Designing a minibinder against a Chloroflexota HTH domain-containing protein

Target sequence: MFGNKQRKQERLQEIAEVLQQHEAISQAALARQLQMNRATLHKDLADLEKAGILLAEDDAGRLSLFSWRRRR

Starting binder, 82 residues: SFEEEIDRRIAEAIREAAAGKKRPSKKRLRDAIAEELRRILKDPRAKDYRSEIEEEIELLKSGKEASGVLEIGGKPLRNLAQ

In silico complex, binder last:
Amino acid sequence: MFGNKQRKQERLQEIAEVLQQHEAISQAALARQLQMNRATLHKDLADLEKAGILLAEDDAGRLSLFSWRRRR
Amino acid sequence: SFEEEIDRRIAEAIREAAAGKKRPSKKRLRDAIAEELRRILKDPRAKDYRSEIEEEIELLKSGKEASGVLEIGGKPLRNLAQ
């Protein structure tokens, strides 16, 4: 059983869920809401991108999740 | 199938728009998708999907309502670990 990988996956899920709740959110606000260190969040966002999560960023530096799905 | 080809071409258009040092804007991503959908409309096989594709292009031009939940490949985030 590989506990620290599972806890990281749970953290990444939480980050993605908060991102889904906002149209756009700054990294500072995201870190505050998650009660996370900014450096840790920065690395976790990169890990989300490596896992295939697409992050968009506006001119103000606010993050959004981006997705597209063709309707059936 | 043609539907699978559409999904593949859109995924590639997104990947190309996201290529680079900085994260793309939502507008850049939506514009890339719309442009690829316009190219798809030129394919004779798109005839049966024309109204659906044109509707999606209009949603993309209007902004955030064209952005859905992140379900690339139909999988939510928690399934990406498996």

The site on this helix-turn-helix (HTH) protein combines a helical face around Q9, Q13 and A16, a stretch from E49 to E57, and a tail where aromatic F66 and W68 precede a run of arginines. At the start, the binder's second helix covers target L54, F66 and W68, its first helix offers acids to target R70, and its R23 pairs with target E49 and E57.

All structures and binding effects here are predicted by computation, not measured in a laboratory. Each trial is compared with the reference, meaning the best design so far.

1. L29I/V69L has a negative predicted effect. In the binder's second helix, I29 rests on target L54 and F66 just as leucine does. In the loop, V69 makes a backbone hydrogen bond to target S67, whereas L69 only grazes the tail. Losing that bond may outweigh a new contact between binder I14 and target L54, but either replacement could be responsible.

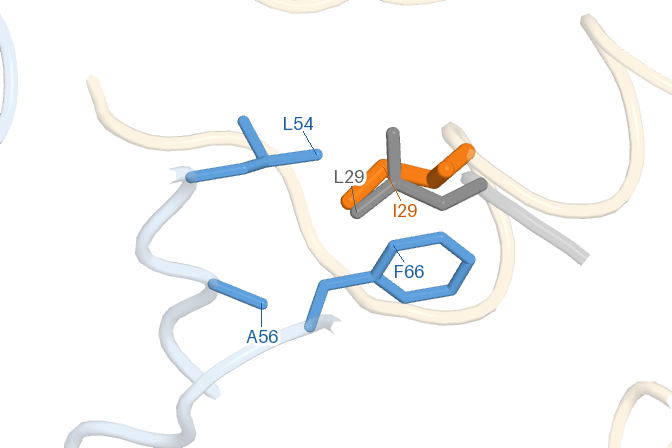
L29I beside target L54, A56 and F66, with the old side chain gray, the new one orange and target residues blue. Here and below, any dashes link polar atoms that lie close in one sampled model; the text counts only contacts that most of the models share.

2. For E56D, the predicted effect is positive. In the third helix, glutamate hydrogen-bonds to target W68, while aspartate lies against W68 and R71 and hydrogen-bonds to the R71 backbone. Binder L37 also reaches W68, and binder E55 forms a salt bridge with R71. The shorter acid probably lets the tail settle closer. This variant becomes the reference.

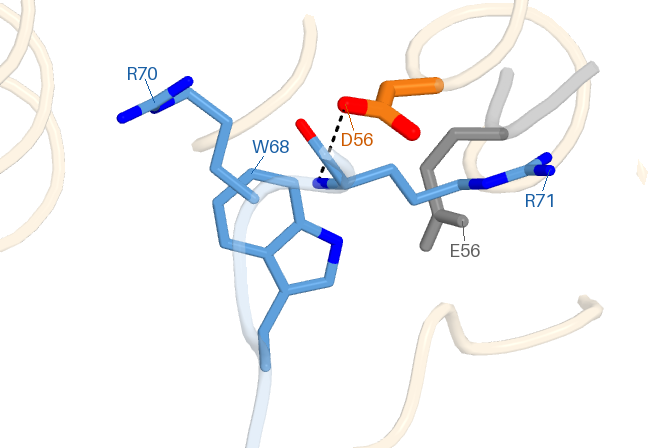
E56D with target W68, R70 and R71.

3. The predicted effect of R23K/E71K is strongly negative. In the reference, binder loop residue R23 forms salt bridges with target E49 and E57 and lies across L55 and L63, while binder E71 has no stable partner. The variant cannot be placed reliably on the target. Lysine lacks arginine's broad, flat guanidinium group, which could matter between these acids, but the charge reversal at 71 is also a suspect.

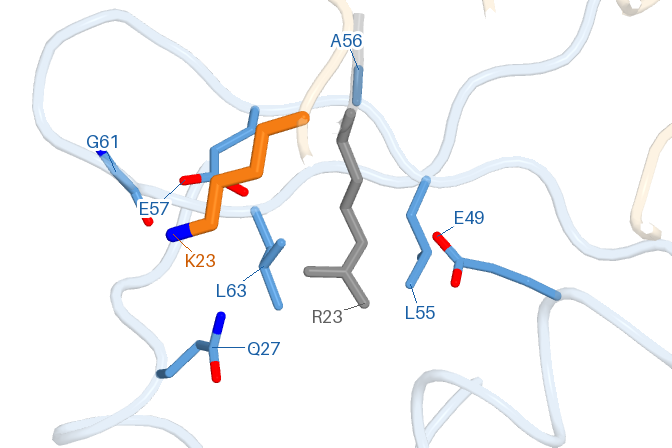
R23K overlaid on the reference pose, near target E49, L55, E57 and L63.

4. S25R also gives a strongly negative predicted effect. This binder loop serine only brushes target A56 and E57. Arginine reaches target D59 and makes a salt bridge, but binder R23 loses its own with E57. The new pairing seems to disturb a more valuable one next door.

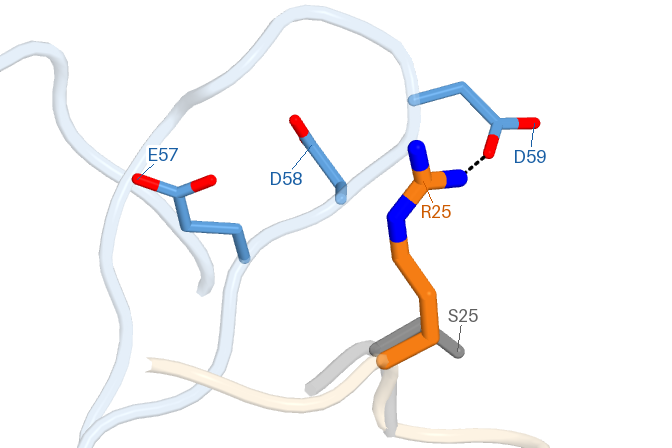
S25R with target E57, D58 and D59.

5. With E3D/S67P, the predicted effect is positive. In the first helix, D3 keeps the salt bridge to target R70, adds one to R72, and gains a backbone hydrogen bond to R70. In the binder loop, the loosely touching serine gives way to a proline whose backbone bonds to target R69, perhaps helped by the ring's rigidity. Binder L59 and E65 also meet target R71 and W68, respectively. The credit cannot be divided, and both replacements enter the reference.

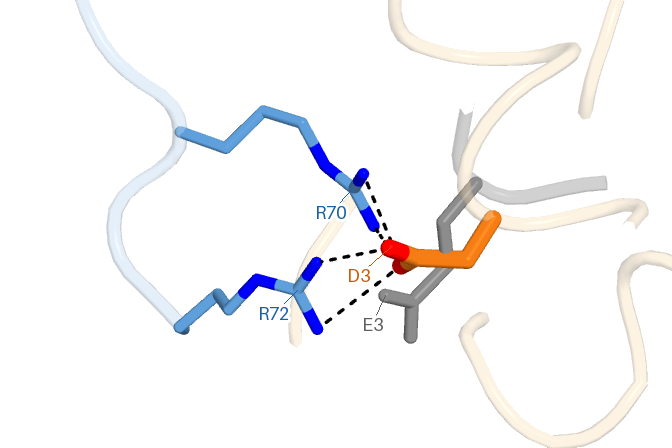
E3D with target R70 and R72.

6. E71K on its own has a large negative predicted effect. Either side chain at this binder loop position only skims target A51 and I53, so local contacts do not explain it. Some contacts appear elsewhere, but binder D56 loses its hydrogen bond to target R71, and binder L59 and E65 leave R71 and W68. Reversing the charge may make the binder less suited to the basic tail. This replacement could also account for much of trial 3.

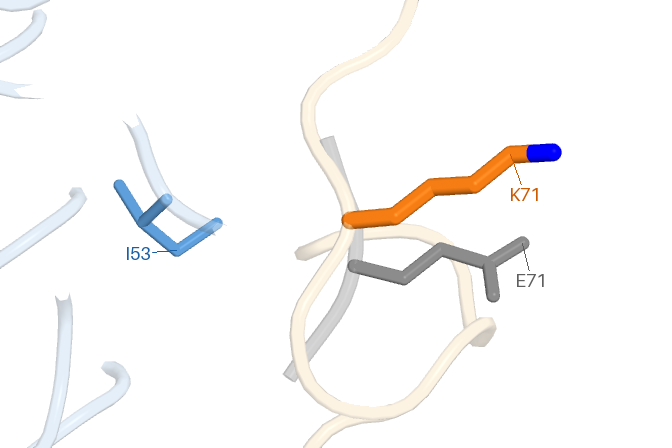
E71K beside target I53.

7. L59T is essentially neutral in its predicted effect. The third-helix leucine lies against target R71, which the smaller threonine hardly reaches. Binder I10 picks up target R70, while binder E65 loses W68. The leucine contact appears dispensable, but with no clear gain the reference stays.

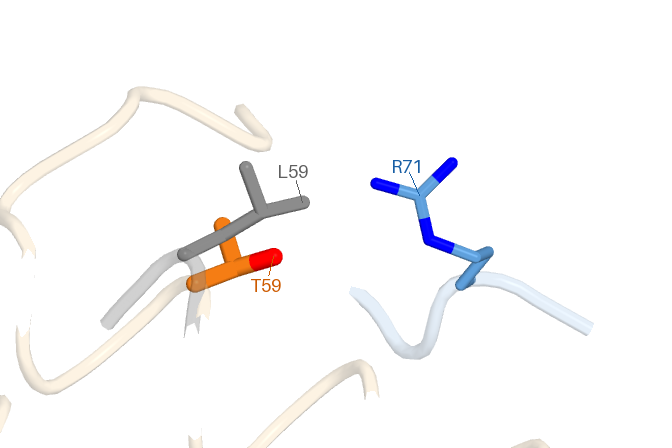
L59T beside target R71.

8. For L60R/G73R, the predicted effect is strongly negative. Binder L60, in the third helix, normally rests on target W68, and loop residue G73 sits at the fringe near target Q9. No dependable binding arrangement emerges for the variant. Putting a charge in place of a hydrophobic partner of W68, close to the target's arginines, is a plausible cause, though G73R may contribute.

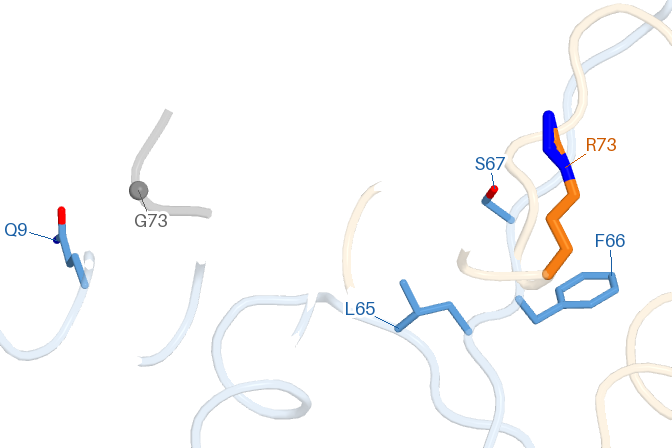
G73R overlaid on the reference pose, with target Q9, L65, F66 and S67.

9. E71K/L80F produces a large negative predicted effect. Both binder loop positions are peripheral in the reference, E71 near target A51 and I53, and L80 near target Q20. The variant's placement is too uncertain to interpret. Since E71K is damaging alone, this says little about phenylalanine at 80, except that it provides no rescue.

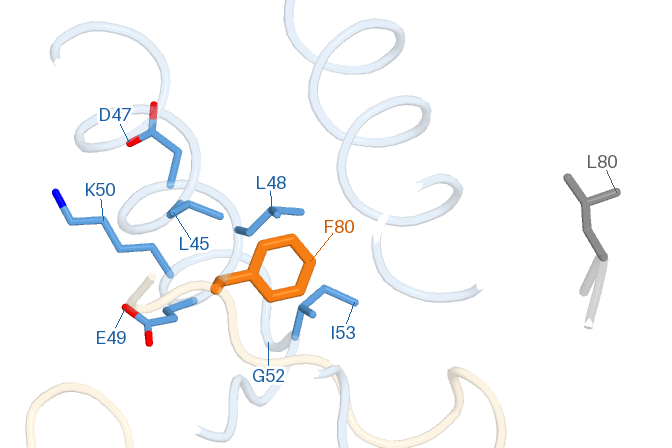
L80F overlaid on the reference pose, near target L48, E49 and I53.

10. The predicted effect of D7G/I33Y is strongly negative. Glycine removes the first helix's D7 salt bridge to target R70 and is a poor helix former besides. In the second helix, I33 spans target F66 and W68, whereas tyrosine keeps only W68. Binder I14 gains contact with these rings, but binder L37 leaves W68, and binder D3 and E52 lose some of their hold on the arginines. Both charge pairing and hydrophobic fit appear to suffer.

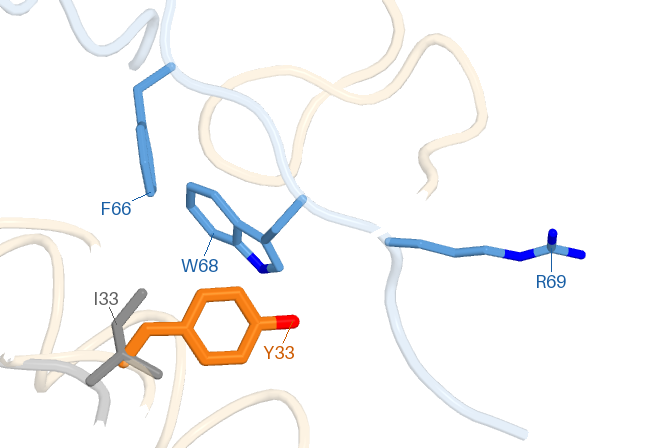
I33Y with target F66, W68 and R69.

11. Y49R/L77F comes out with a negative predicted effect. In the third helix, a tyrosine that only brushes target R70 becomes an arginine close to it, inviting repulsion. Binder loop residue L77 lies on target Q13 and A16, while phenylalanine meets I53 instead. The binder shifts, its D56 lets go of target R71, and its E52 leaves R72. Either the charge or the larger ring could drive this movement.

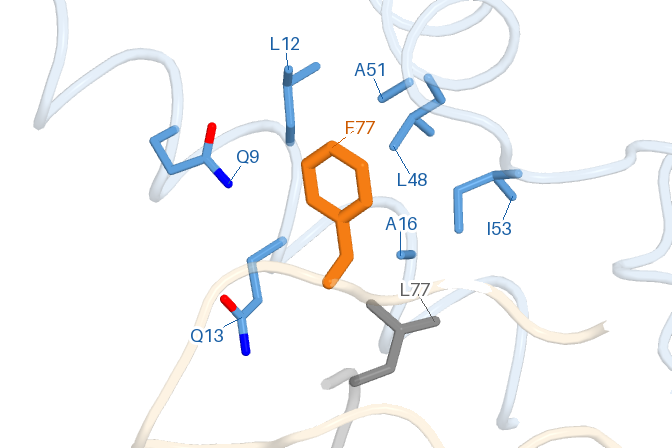
L77F with the earlier binder overlaid on the new pose, near target Q13, A16 and I53.

12. With K26H/L60G, the predicted effect is strongly negative. Histidine in the second helix contacts target A56 and F66 and hydrogen-bonds to S64, but gives up lysine's salt bridge to target E23. Glycine at 60 removes a side chain from target W68, and binder L37 loses that ring too. Together with trial 8, this suggests that L60 matters, although neither trial isolates it.

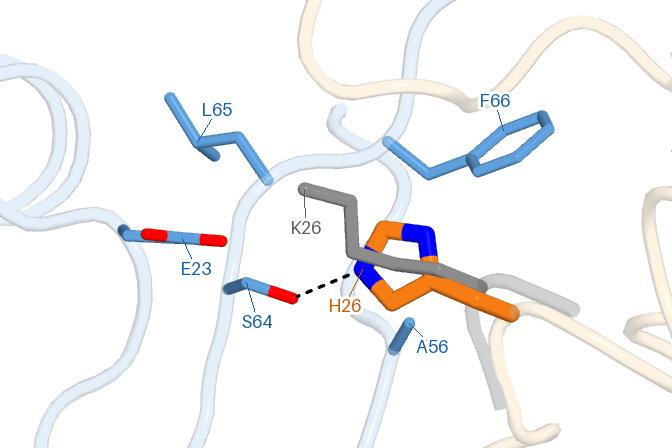
K26H with target E23, A56, S64 and F66.

13. D3E/L29I carries a large negative predicted effect. Back at glutamate, binder position 3 loses its bonds to target R70 and R72 and only grazes R72. Binder D56 also releases target R71. I29 again keeps leucine's partners, target L54 and F66. The lost contacts point to the length of the acid, but L29I also features in trial 1, and its beta-branched shape may carry a cost in this helix.

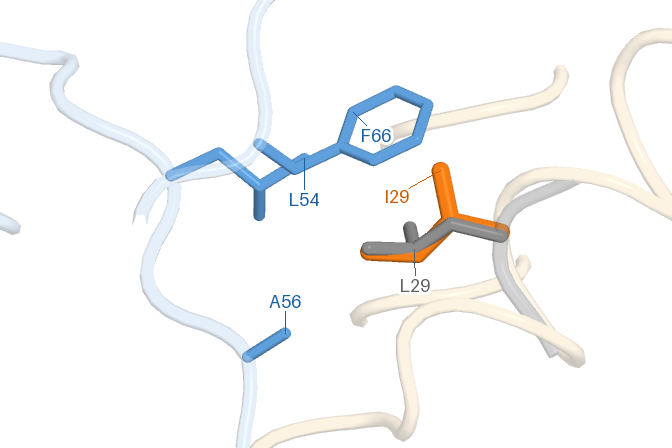
L29I with target L54, A56 and F66.

14. For A66L/G73D, the predicted effect is positive. Both are binder loop positions. L66 retains alanine's backbone hydrogen bond with target R69 and adds packing against R69 and R71, whose long stems can suit a hydrophobic neighbor. Where G73 only skims target Q9, D73 sits against target A51 and bonds to it backbone to backbone. Binder I72 gains target Q13 and binder K26 gains S64, while L59 loses R71. The loop seems better anchored at either end, and both replacements are carried forward.

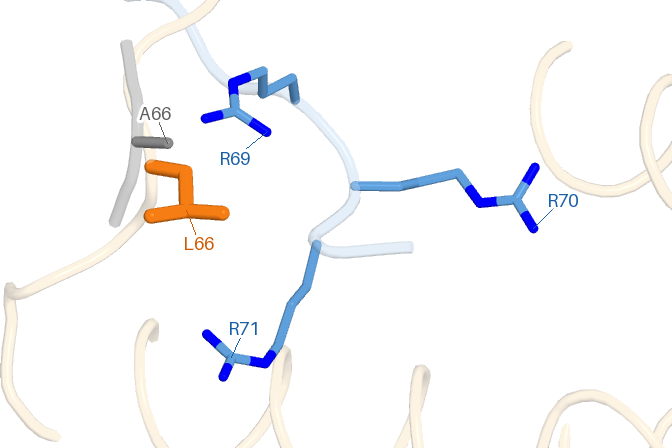
A66L with target R69, R70 and R71.

15. L59M/R78L has a negative predicted effect. Old and new side chains alike are marginal, binder 59 near target R71 and binder loop position 78 near target Q13 and E17. Further away, binder L66 loses its packing and backbone bond with target R69, and binder E65 leaves W68. Those losses may explain the outcome, but how the replacements cause them is unclear.

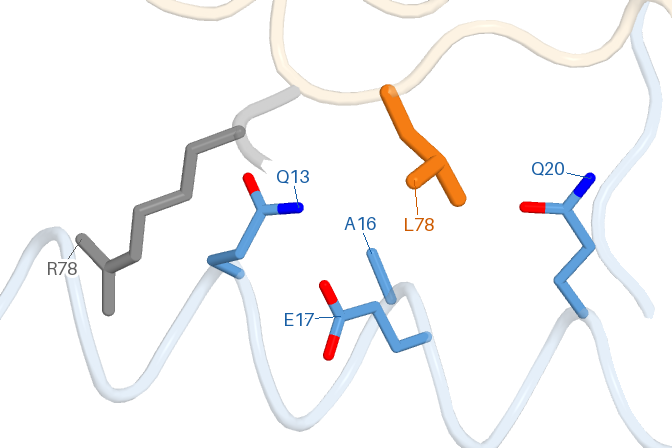
R78L with the earlier binder overlaid on the new pose, near target Q13, A16, E17 and Q20.

16. The predicted effect of P76K is strongly negative. This binder loop proline has only a glancing contact with target Q13, yet the lysine variant has no reliable docked position. Direct contacts do not explain that. Proline may hold the loop in shape, or the extra positive charge may be unwelcome.

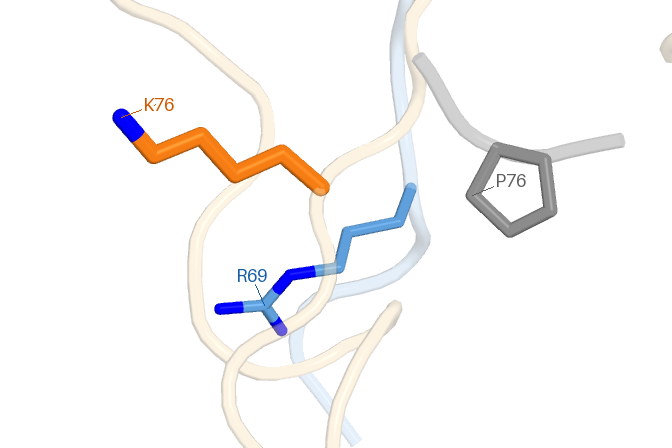
P76K overlaid on the reference pose, with target R69.

17. D56S/G68F yields a negative predicted effect. Binder D56 nestles against target W68, R70 and R71 and bonds to the R71 backbone, while serine keeps only faint contact. In the loop, F68 leans on target S67 but lacks glycine's backbone bond to it. Binder L66 also loses its bond with target R69. Each replacement removes a plausible anchor, and the reference is unchanged.

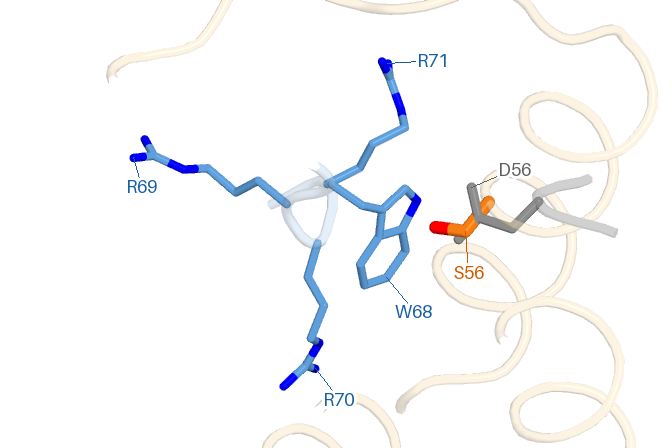
D56S with target W68, R69, R70 and R71.

The best design is the one from trial 14, carrying E3D/E56D/A66L/S67P/G73D. Its predicted binding is far better than that of the start, and its interface is modelled with confidence.

Final binder: SFDEEIDRRIAEAIREAAAGKKRPSKKRLRDAIAEELRRILKDPRAKDYRSEIEEDIELLKSGKELPGVLEIDGKPLRNLAQ

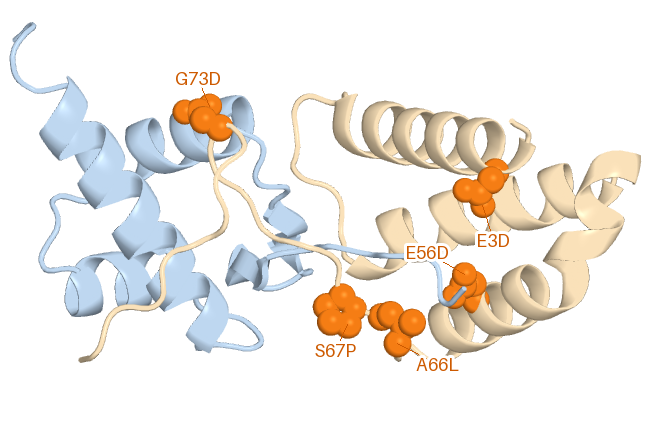
The final complex, with the target pale blue, the binder pale orange and side chains that differ from the start as orange spheres.

The predictions favor a binder that meets the target's tail with both acids and hydrophobic side chains. Binder D3, D7, E52, E55 and D56 engage target R70 to R72, with the short aspartate preferred over glutamate at 56 and probably at 3. Aliphatic binder residues I10, L29, I33, L37 and L60 cover the patch formed by target L54, F66 and W68. Positive charge fits where the target is acidic, with binder R23 facing target E49 and E57, and binder K26 facing target E23.

The favored binder loop uses G68, P67 and L66 for backbone bonds to target S67 and R69, then I72 and D73 against the target's helical face and A51. Keep binder E71 and P76 despite their sparse contacts, whereas position 59 appears more forgiving. The predictions argue against lysine at 71 or 76 and arginine at 25. Less certainly, since these changes come in pairs, they discourage positive charge near the tail's arginines, stripping side chains from W68, and bulky residues that cost the loop its backbone bonds.